The target was a DUF3572 domain-containing protein from Alphaproteobacteria. Its site was a mostly helical surface with adjoining loops, mixing hydrophobic side chains with polar and charged ones.

Target sequence: MLGGNGKSMTVEKAEEIATEALLHLTRDPDQVGRFLAVSGIGPESIRTAASEPGFLAGVLEFLMTDEALLLAYCENAGVRPTMIAAARFVLAGDPADHV

Starting nanobody (VHH): EVQLVESGGGLVQPGGSLRLSCAASGRIDDALLVAWYRQAPGKGRELVAGIILGRITFYADSVKGRFTISRDNAKNTLYLQMNSLRPEDTAVYYCAAQLYSSGSDSPNYKDTMNYWGQGTLVTVSS

Co-folded model of the target and the binder:
Amino acid sequence: MLGGNGKSMTVEKAEEIATEALLHLTRDPDQVGRFLAVSGIGPESIRTAASEPGFLAGVLEFLMTDEALLLAYCENAGVRPTMIAAARFVLAGDPADHV
Amino acid sequence: EVQLVESGGGLVQPGGSLRLSCAASGRIDDALLVAWYRQAPGKGRELVAGIILGRITFYADSVKGRFTISRDNAKNTLYLQMNSLRPEDTAVYYCAAQLYSSGSDSPNYKDTMNYWGQGTLVTVSS
């Protein structure tokens, strides 16, 4: 169950959260490089991958798999980890909510 | 090596508009981040707007709806259109690019090079 202000989480807000997380990753070349490598994105594929509908959800999924990174981002951005999970849920397109 | 040169700053009245340009001496269309930062007197440098991985735009909350970042890859130039300017937008604006190294041992994302322009002053005052 996702708590917090979940009733107000829009796609636009979720995309905002994911974009800020991506910016956080770019501040550390090792972390952004690891994200791209784990995601199977090579330099030649970056712009194509970045335009795919699931790209921003993938950013949040990466963040959620690394607890130290997740907590560092949440402290830096002033967001709770539950907001990251809610944003990922919205962006991943859970079939139950996307009629 | 990439050199970044900003232009277009100046004095403008509140509500006015300016367009900043950043000419790059090398290609920046594959950069991890190309961005405008600003630094007001007595404040730290803040990211204003950016293009991440060549596709994803970011705007600080304070400028959303008023500023638009764009680029012209043929001219290797980054732009910031600033509308509805306010006194709090007064700052030195810097163009920045974060490129990953294409070192000879293997392409990877472990090393990046950060390039900064010298800045252009924007003053918003009556």
């Amino acid at each position: 169950m996702l708590g917090g202000n979940g009733k107000s989480m829009t796609v636009e807000k979720a995309e905002e959260i994911a974009t800020e997380a991506l910016l956080h990753l770019t501040r550390d070349p090792d972390q952004v490089g690891r994200f791209l490598a784990v995601s199977g994105i090579g330099p030649e594929s970056i712009r194509t991958a970045a335009s795919e509908p699931g790209f921003l959800a993938g950013v949040l999924e990466f963040l959620m798999t690394d607890e130290a990174l997740l907590l560092a981002y949440c402290e830096n951005a002033g967001v709770r980890p539950t907001m990251i999970a809610a944003a990922r849920f919205v962006l991943a397109g859970d079939p139950a909510d996307h009629v | 090596e990439v050199q970044l040169v900003e232009s277009g700053g100046g004095l403008v009245q509140p509500g006015g508009s300016l367009r900043l340009s950043c000419a790059a001496s090398g290609r920046i269309d594959d950069a991890l981040l190309v961005a405008w930062y600003r630094q007001a007197p007595g404040k730290g440098r803040e990211l204003v707007a950016g293009i991440i991985l060549g596709r994803i735009t970011f705007y600080a909350d304070s400028v959303k709806g008023r500023f638009t970042i764009s680029r012209d890859n043929a001219k290797n130039t980054l732009y910031l259109q600033m509308n509805s300017l306010r006194p709090e937008d007064t700052a030195v604006y810097y163009c920045a690019a974060q490129l990953y190294s294409s070192g000879s041992d293997s392409p990877n994302y472990k090393d990046t090079m950060n390039y900064w322009g010298q800045g252009t002053l924007v003053t918003v005052s009556s």

All structures and binding changes here were computed, not measured. Numbering is sequential along each chain, not an antibody scheme, and residues belong to the binder unless identified as the target's.

At the start, CDR2 residues I52, L53, I56 and F58 covered a patch including target T19, L22, L23, I46 and F55. In CDR1, D30 formed a salt bridge with target R47, while CDR3 reached target T26, P29, G33, L36 and P43. Each round was compared with the reference, the best design so far.

## Round 1: R55V, K110Y

The R55V/K110Y variant was assessed, and its predicted binding was stronger than the starting design's. In CDR2, V55 kept arginine's packing against target R47 and A50, without placing a positive charge beside another. In CDR3, K110 had only grazed target P29 and D30, whereas Y110 lay against target G33, L36 and P43 and hydrogen-bonded to the backbone of target I41. Either change could have helped, and both entered the reference.

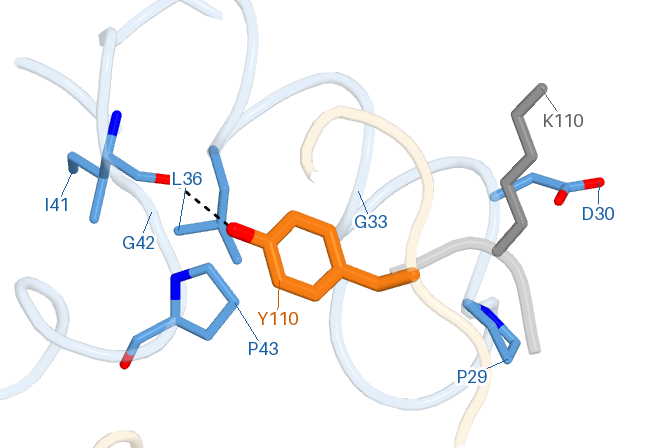
K110Y near target G33, L36, I41 and P43, with the old side chain gray, the new one orange and target residues blue. In every panel, a dashed line is a polar contact in that particular model; only those that persist from model to model count as bonds in the text.

## Round 2: D29E, I52Y, F58N, N108V

The binder was changed by D29E, I52Y, F58N and N108V, and severe impairment was predicted. In the reference, D29 paired with target R47, N108 touched target A37, and I52 and F58 shared target L23. The variant could not be placed reliably and was dropped. Disrupted hydrophobic packing was one possible cause.

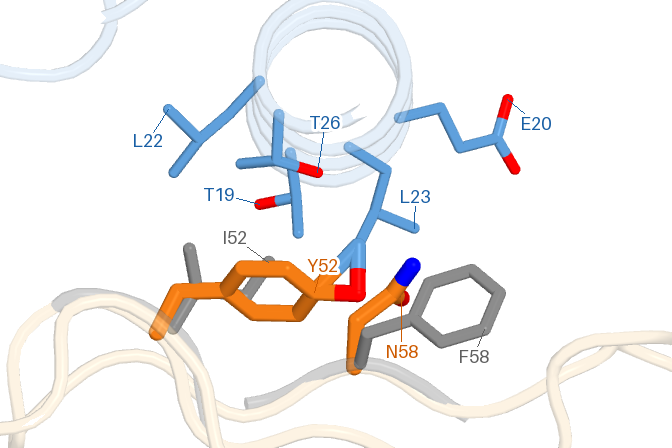
I52Y and F58N beside target T19, E20, L22 and L23.

## Round 3: I56L

Note: I56L was expected to weaken the complex. This CDR2 side chain kept target F55 but traded target T19 for L56, and F58 also lost target T19. As both side chains are hydrophobic and equal in size, branching probably mattered. Isoleucine stayed.

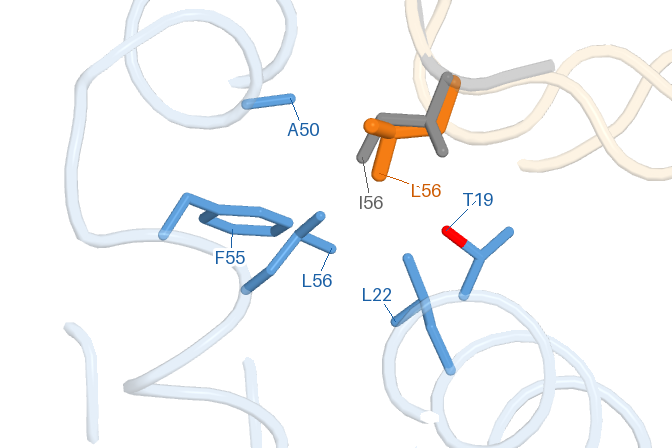
I56L among target T19, F55 and L56.

## Round 4: L32Y, L53G, G54K, Y100R

L32Y, L53G, G54K and Y100R were flagged as probably far looser than the reference in the model. No dependable pose emerged, and none was kept. Glycine removed a side chain that had met target L22, I46, A50 and F55, a plausible cost, though new bulk near target V32 or positive charge near target R47 could also have hurt.

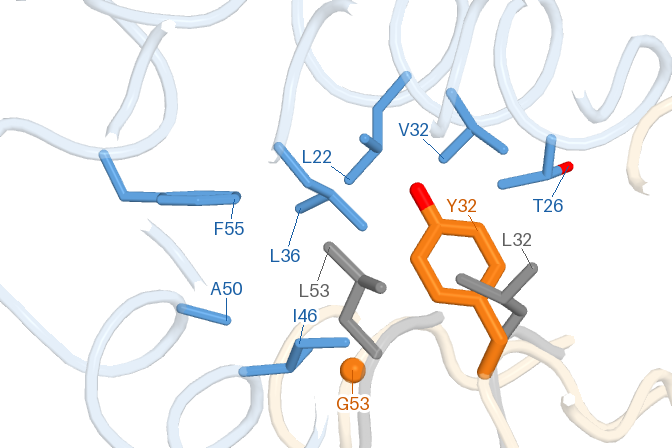
L32Y and L53G laid onto the reference pose, near target L22, V32, I46 and F55.

## Round 5: I52W

The model said I52W greatly weakened the interface. I52 had rested against target L22 and L23, and the tryptophan variant had no trustworthy placement. Together with the tyrosine in round 2, this suggested too little room for an aromatic ring. I52 was retained.

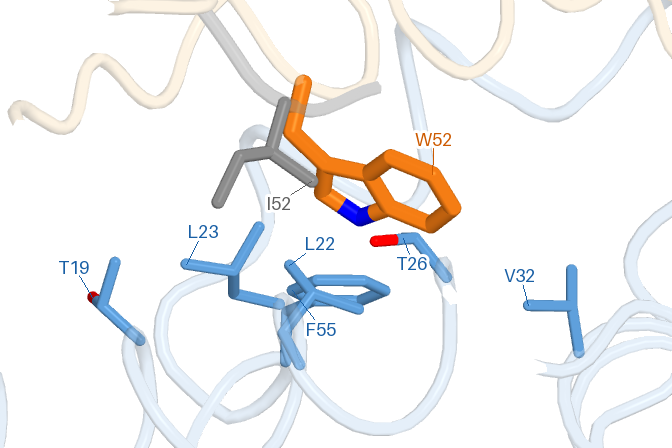
I52W beside target L22, L23 and T26.

## Round 6: L53I, V55Y

For the L53I/V55Y variant, computed binding was weaker than the reference's. I53 kept leucine's partners, while Y55 left target R47 for S51 and hydrogen-bonded to the backbone of target A50. L33, I56 and F58 lost packing with target L23, F55 and T19, respectively, perhaps outweighing the new contacts. The pair was discarded.

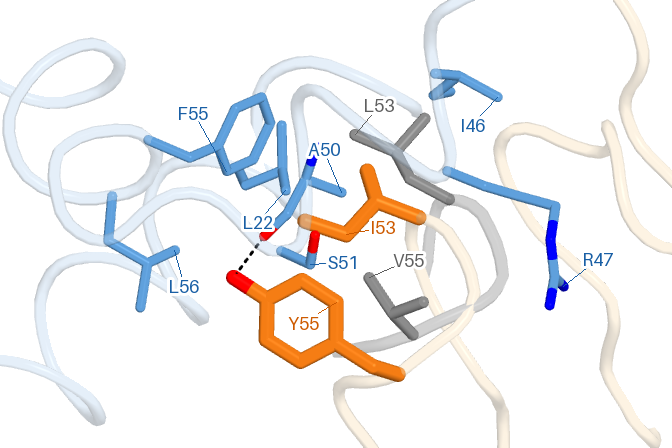
L53I and V55Y near target I46, R47, A50 and S51.

## Round 7: L32Y, I56L

The binder received L32Y and I56L, and a large predicted impairment followed, with no reliable pose. I56L had already been unfavorable alone. The steeper decline suggested that tyrosine also fitted poorly in CDR1, where L32 met target V32. The reference stood.

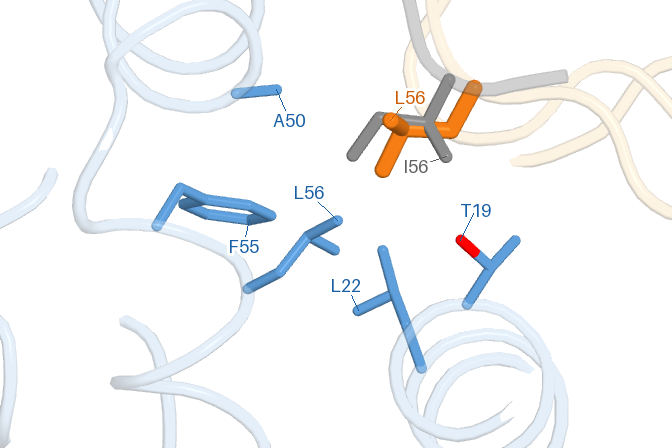
I56L with target T19, L22, F55 and L56.

## Round 8: D29K, L33E

Note: D29K with L33E was expected to weaken the complex sharply. In CDR1, one reversed the charge that paired with target R47, and the other put a carboxylate where leucine had touched target L23. Both looked chemically costly, but no credible pose was available to check. Neither was kept.

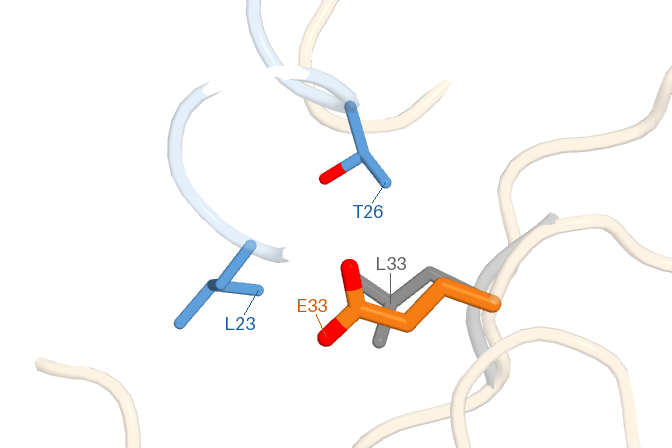
L33E laid onto the reference pose beside target L23 and T26.

## Round 9: I56N, P107H, N108M, Y110N

The prediction flagged I56N, P107H, N108M and Y110N as probably much looser than the reference. N56 touched target L22 instead of T19 and F55. In CDR3, H107 and M108 made no lasting contact, and N110 lost tyrosine's packing and hydrogen bond. Reduced hydrophobic coverage in both loops was a likely explanation, and the set was dropped.

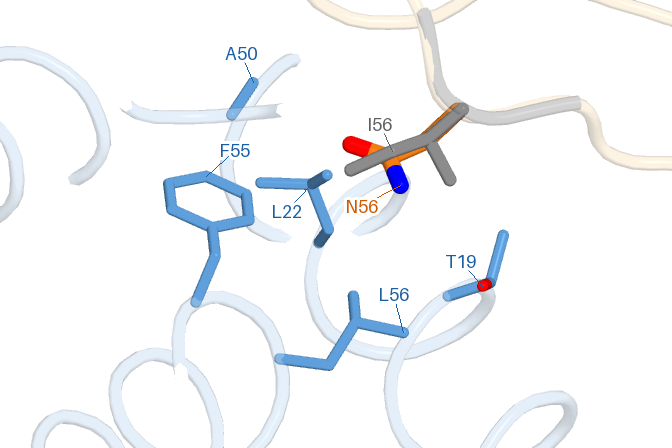
I56N among target T19, L22 and F55.

## Round 10: V55H

According to the model, V55H weakened the interface. Like the earlier tyrosine, histidine contacted target A50 and S51 but gave up target R47. Compact valine seemed better suited to that arginine's aliphatic stem, and it stayed.

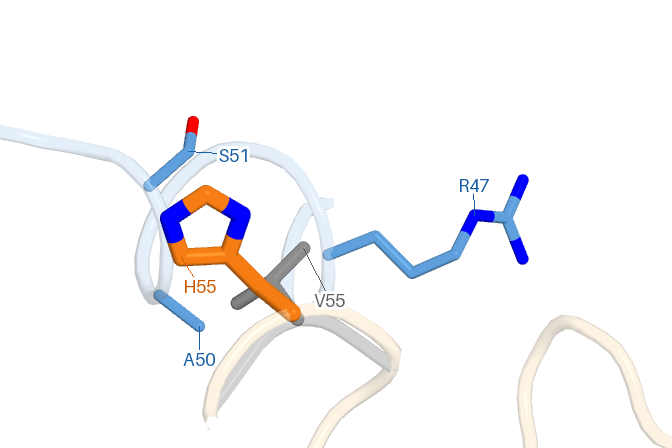
V55H beside target R47, A50 and S51.

## Round 11: L53Y

The L53Y variant was assessed, and its modelled binding was stronger than the reference's. Tyrosine kept target L22, I46, A50 and F55, reached target F35 and L36, and hydrogen-bonded to target T26. The ring apparently filled a hydrophobic pocket that leucine had only partly occupied. This became the reference.

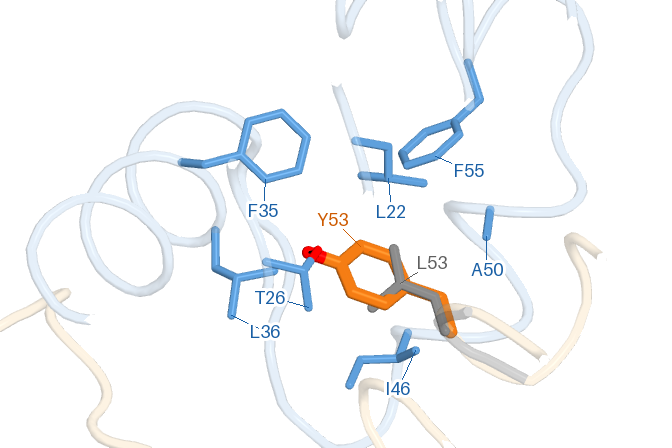
L53Y among target L22, T26, F35, L36 and F55.

## Round 12: Y53F, F58Y, Q98R, T112Y

The binder was changed by Y53F, F58Y, Q98R and T112Y, and enhanced binding was predicted. F53 lost target T26 but gained target V32, and Y58 added target T19. In CDR3, Q98 had hydrogen-bonded to the backbone of target T26; R98 bonded to and packed against that residue, also touching target R27 despite their like charges. Where T112 had made little contact, Y112 met target P29 and hydrogen-bonded to the target T26 backbone. All were carried forward, their contributions unresolved.

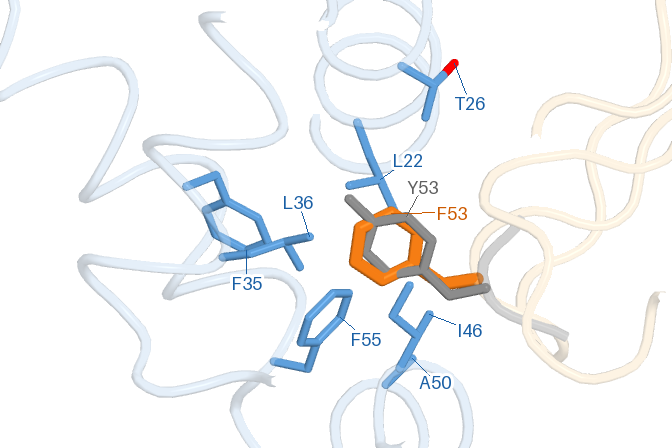
Y53F among target L22, T26, F35 and I46.

## Round 13: F53L

Note: F53L was expected to weaken the complex. Leucine no longer reached target V32, F35 or L36, and a salt bridge regained between D30 and target R47 did not compensate. This isolated reversal supported the pocket-filling interpretation, and F53 remained.

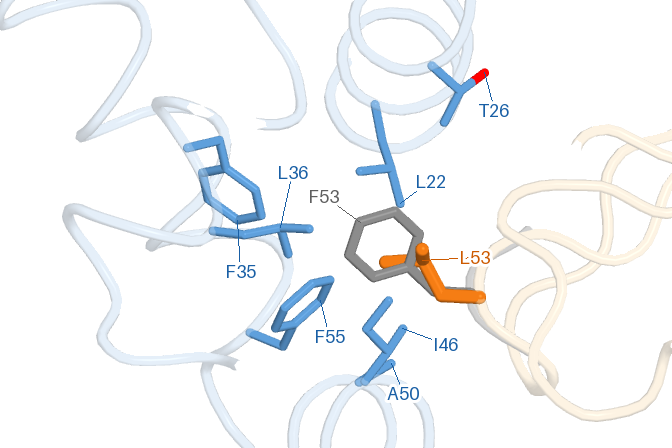
F53L near target L22, F35, L36 and I46.

## Round 14: D30W, F53I

D30W with F53I was flagged as probably far looser than the reference in the prediction. W30 only brushed target R47, losing aspartate's hydrogen bond to that backbone and its contact with target E44. I53 fell short of target V32, F35 and L36. The losses may have compounded, and both mutations were discarded.

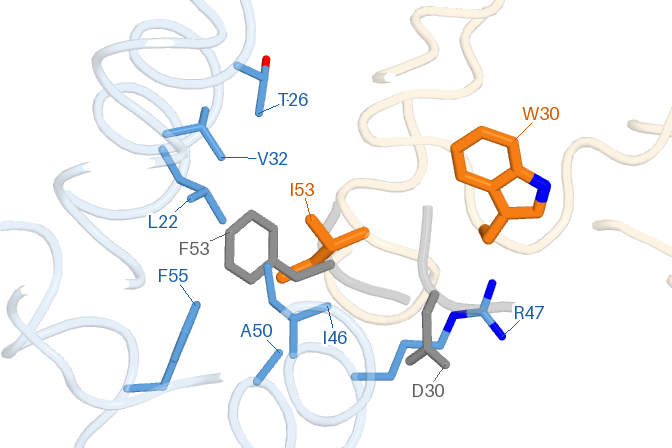
F53I and D30W near target L22, V32, I46 and R47.

## Round 15: F53A, R98Q

The model said F53A with R98Q weakened the interface. Alanine nearly vacated the pocket, while Q98 hydrogen-bonded to the target T26 backbone without arginine's packing. The contacts did not clearly explain why this cost less than round 14, although D29 and D30 both engaged target R47 here. The reference held.

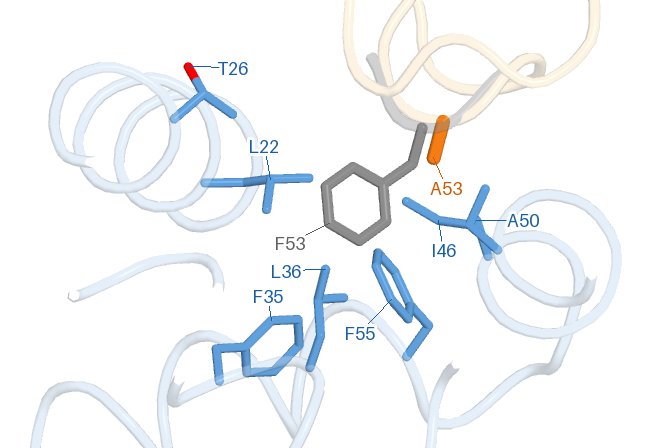
F53A among target F35, I46, A50 and F55.

## Round 16: Y100F, Y109K

For the Y100F/Y109K variant, predicted binding was on par with the reference's. F100 kept target G33 and L36 and added target P29, V32 and P43, while neither side chain at 109 made steady contact. Broader CDR3 packing brought no net benefit, and the pair was not adopted.

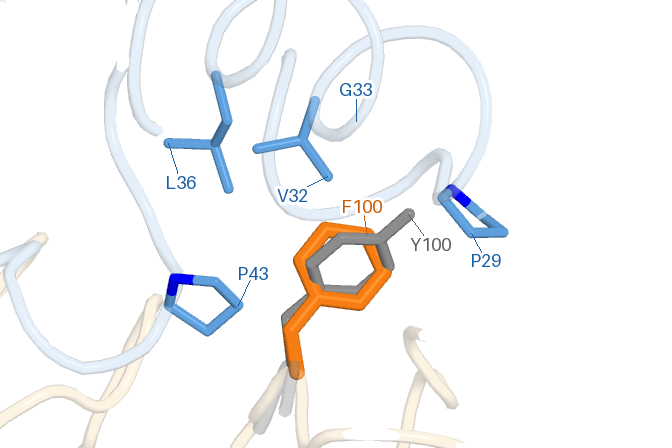
Y100F near target P29, V32, G33, L36 and P43.

## Round 17: A31V, F53V, Y58N, Y100Q

The binder received A31V, F53V, Y58N and Y100Q, and the computed result was severe impairment, without a reliable pose. A31 had scarcely touched the target, but the other mutations removed rings from the pocket and from beside target L23 and L36. Their combined loss probably hurt, and the set was dropped.

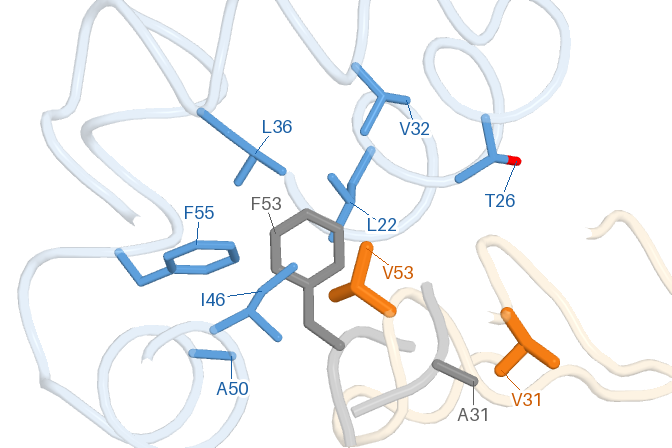
F53V and A31V near target L22, V32, I46 and F55.

## Final design

The round 12 design was best overall, with far stronger predicted binding than the start. It carried L53F, R55V, F58Y, Q98R, K110Y and T112Y.

Final sequence: EVQLVESGGGLVQPGGSLRLSCAASGRIDDALLVAWYRQAPGKGRELVAGIIFGVITYYADSVKGRFTISRDNAKNTLYLQMNSLRPEDTAVYYCAARLYSSGSDSPNYYDYMNYWGQGTLVTVSS

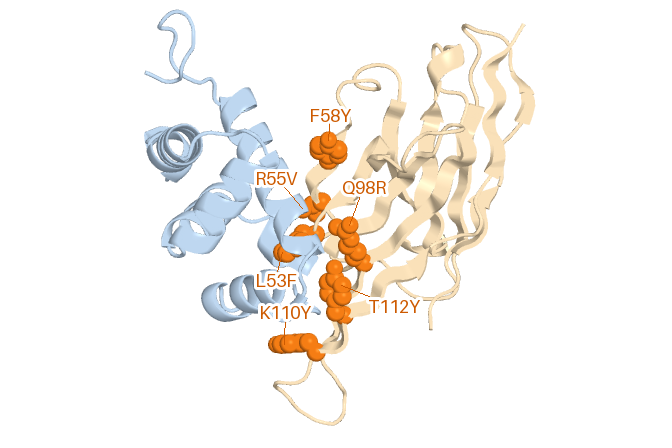
The final complex, with the target pale blue, the binder pale orange and side chains differing from the start as orange spheres.

The predictions most clearly favored phenylalanine or tyrosine at binder position 53, filling the pocket lined by target L22, F35, L36, I46, A50 and F55. Around it they preferred beta-branched hydrophobic residues: I52 against target L22 and L23, V55 against target R47 and A50, and I56 against target T19 and F55.

Less directly, grouped mutations favored rings at 58, 100, 110 and 112, hydrogen bonds to target T26 from 98 and 112, leucines at 32 and 33, and aspartates at 29 and 30 near target R47. The predictions argued against shrinking 53, putting rings at 32, 52 or 55, changing the branching at 56, and replacing hydrophobic contacts with polar or charged side chains.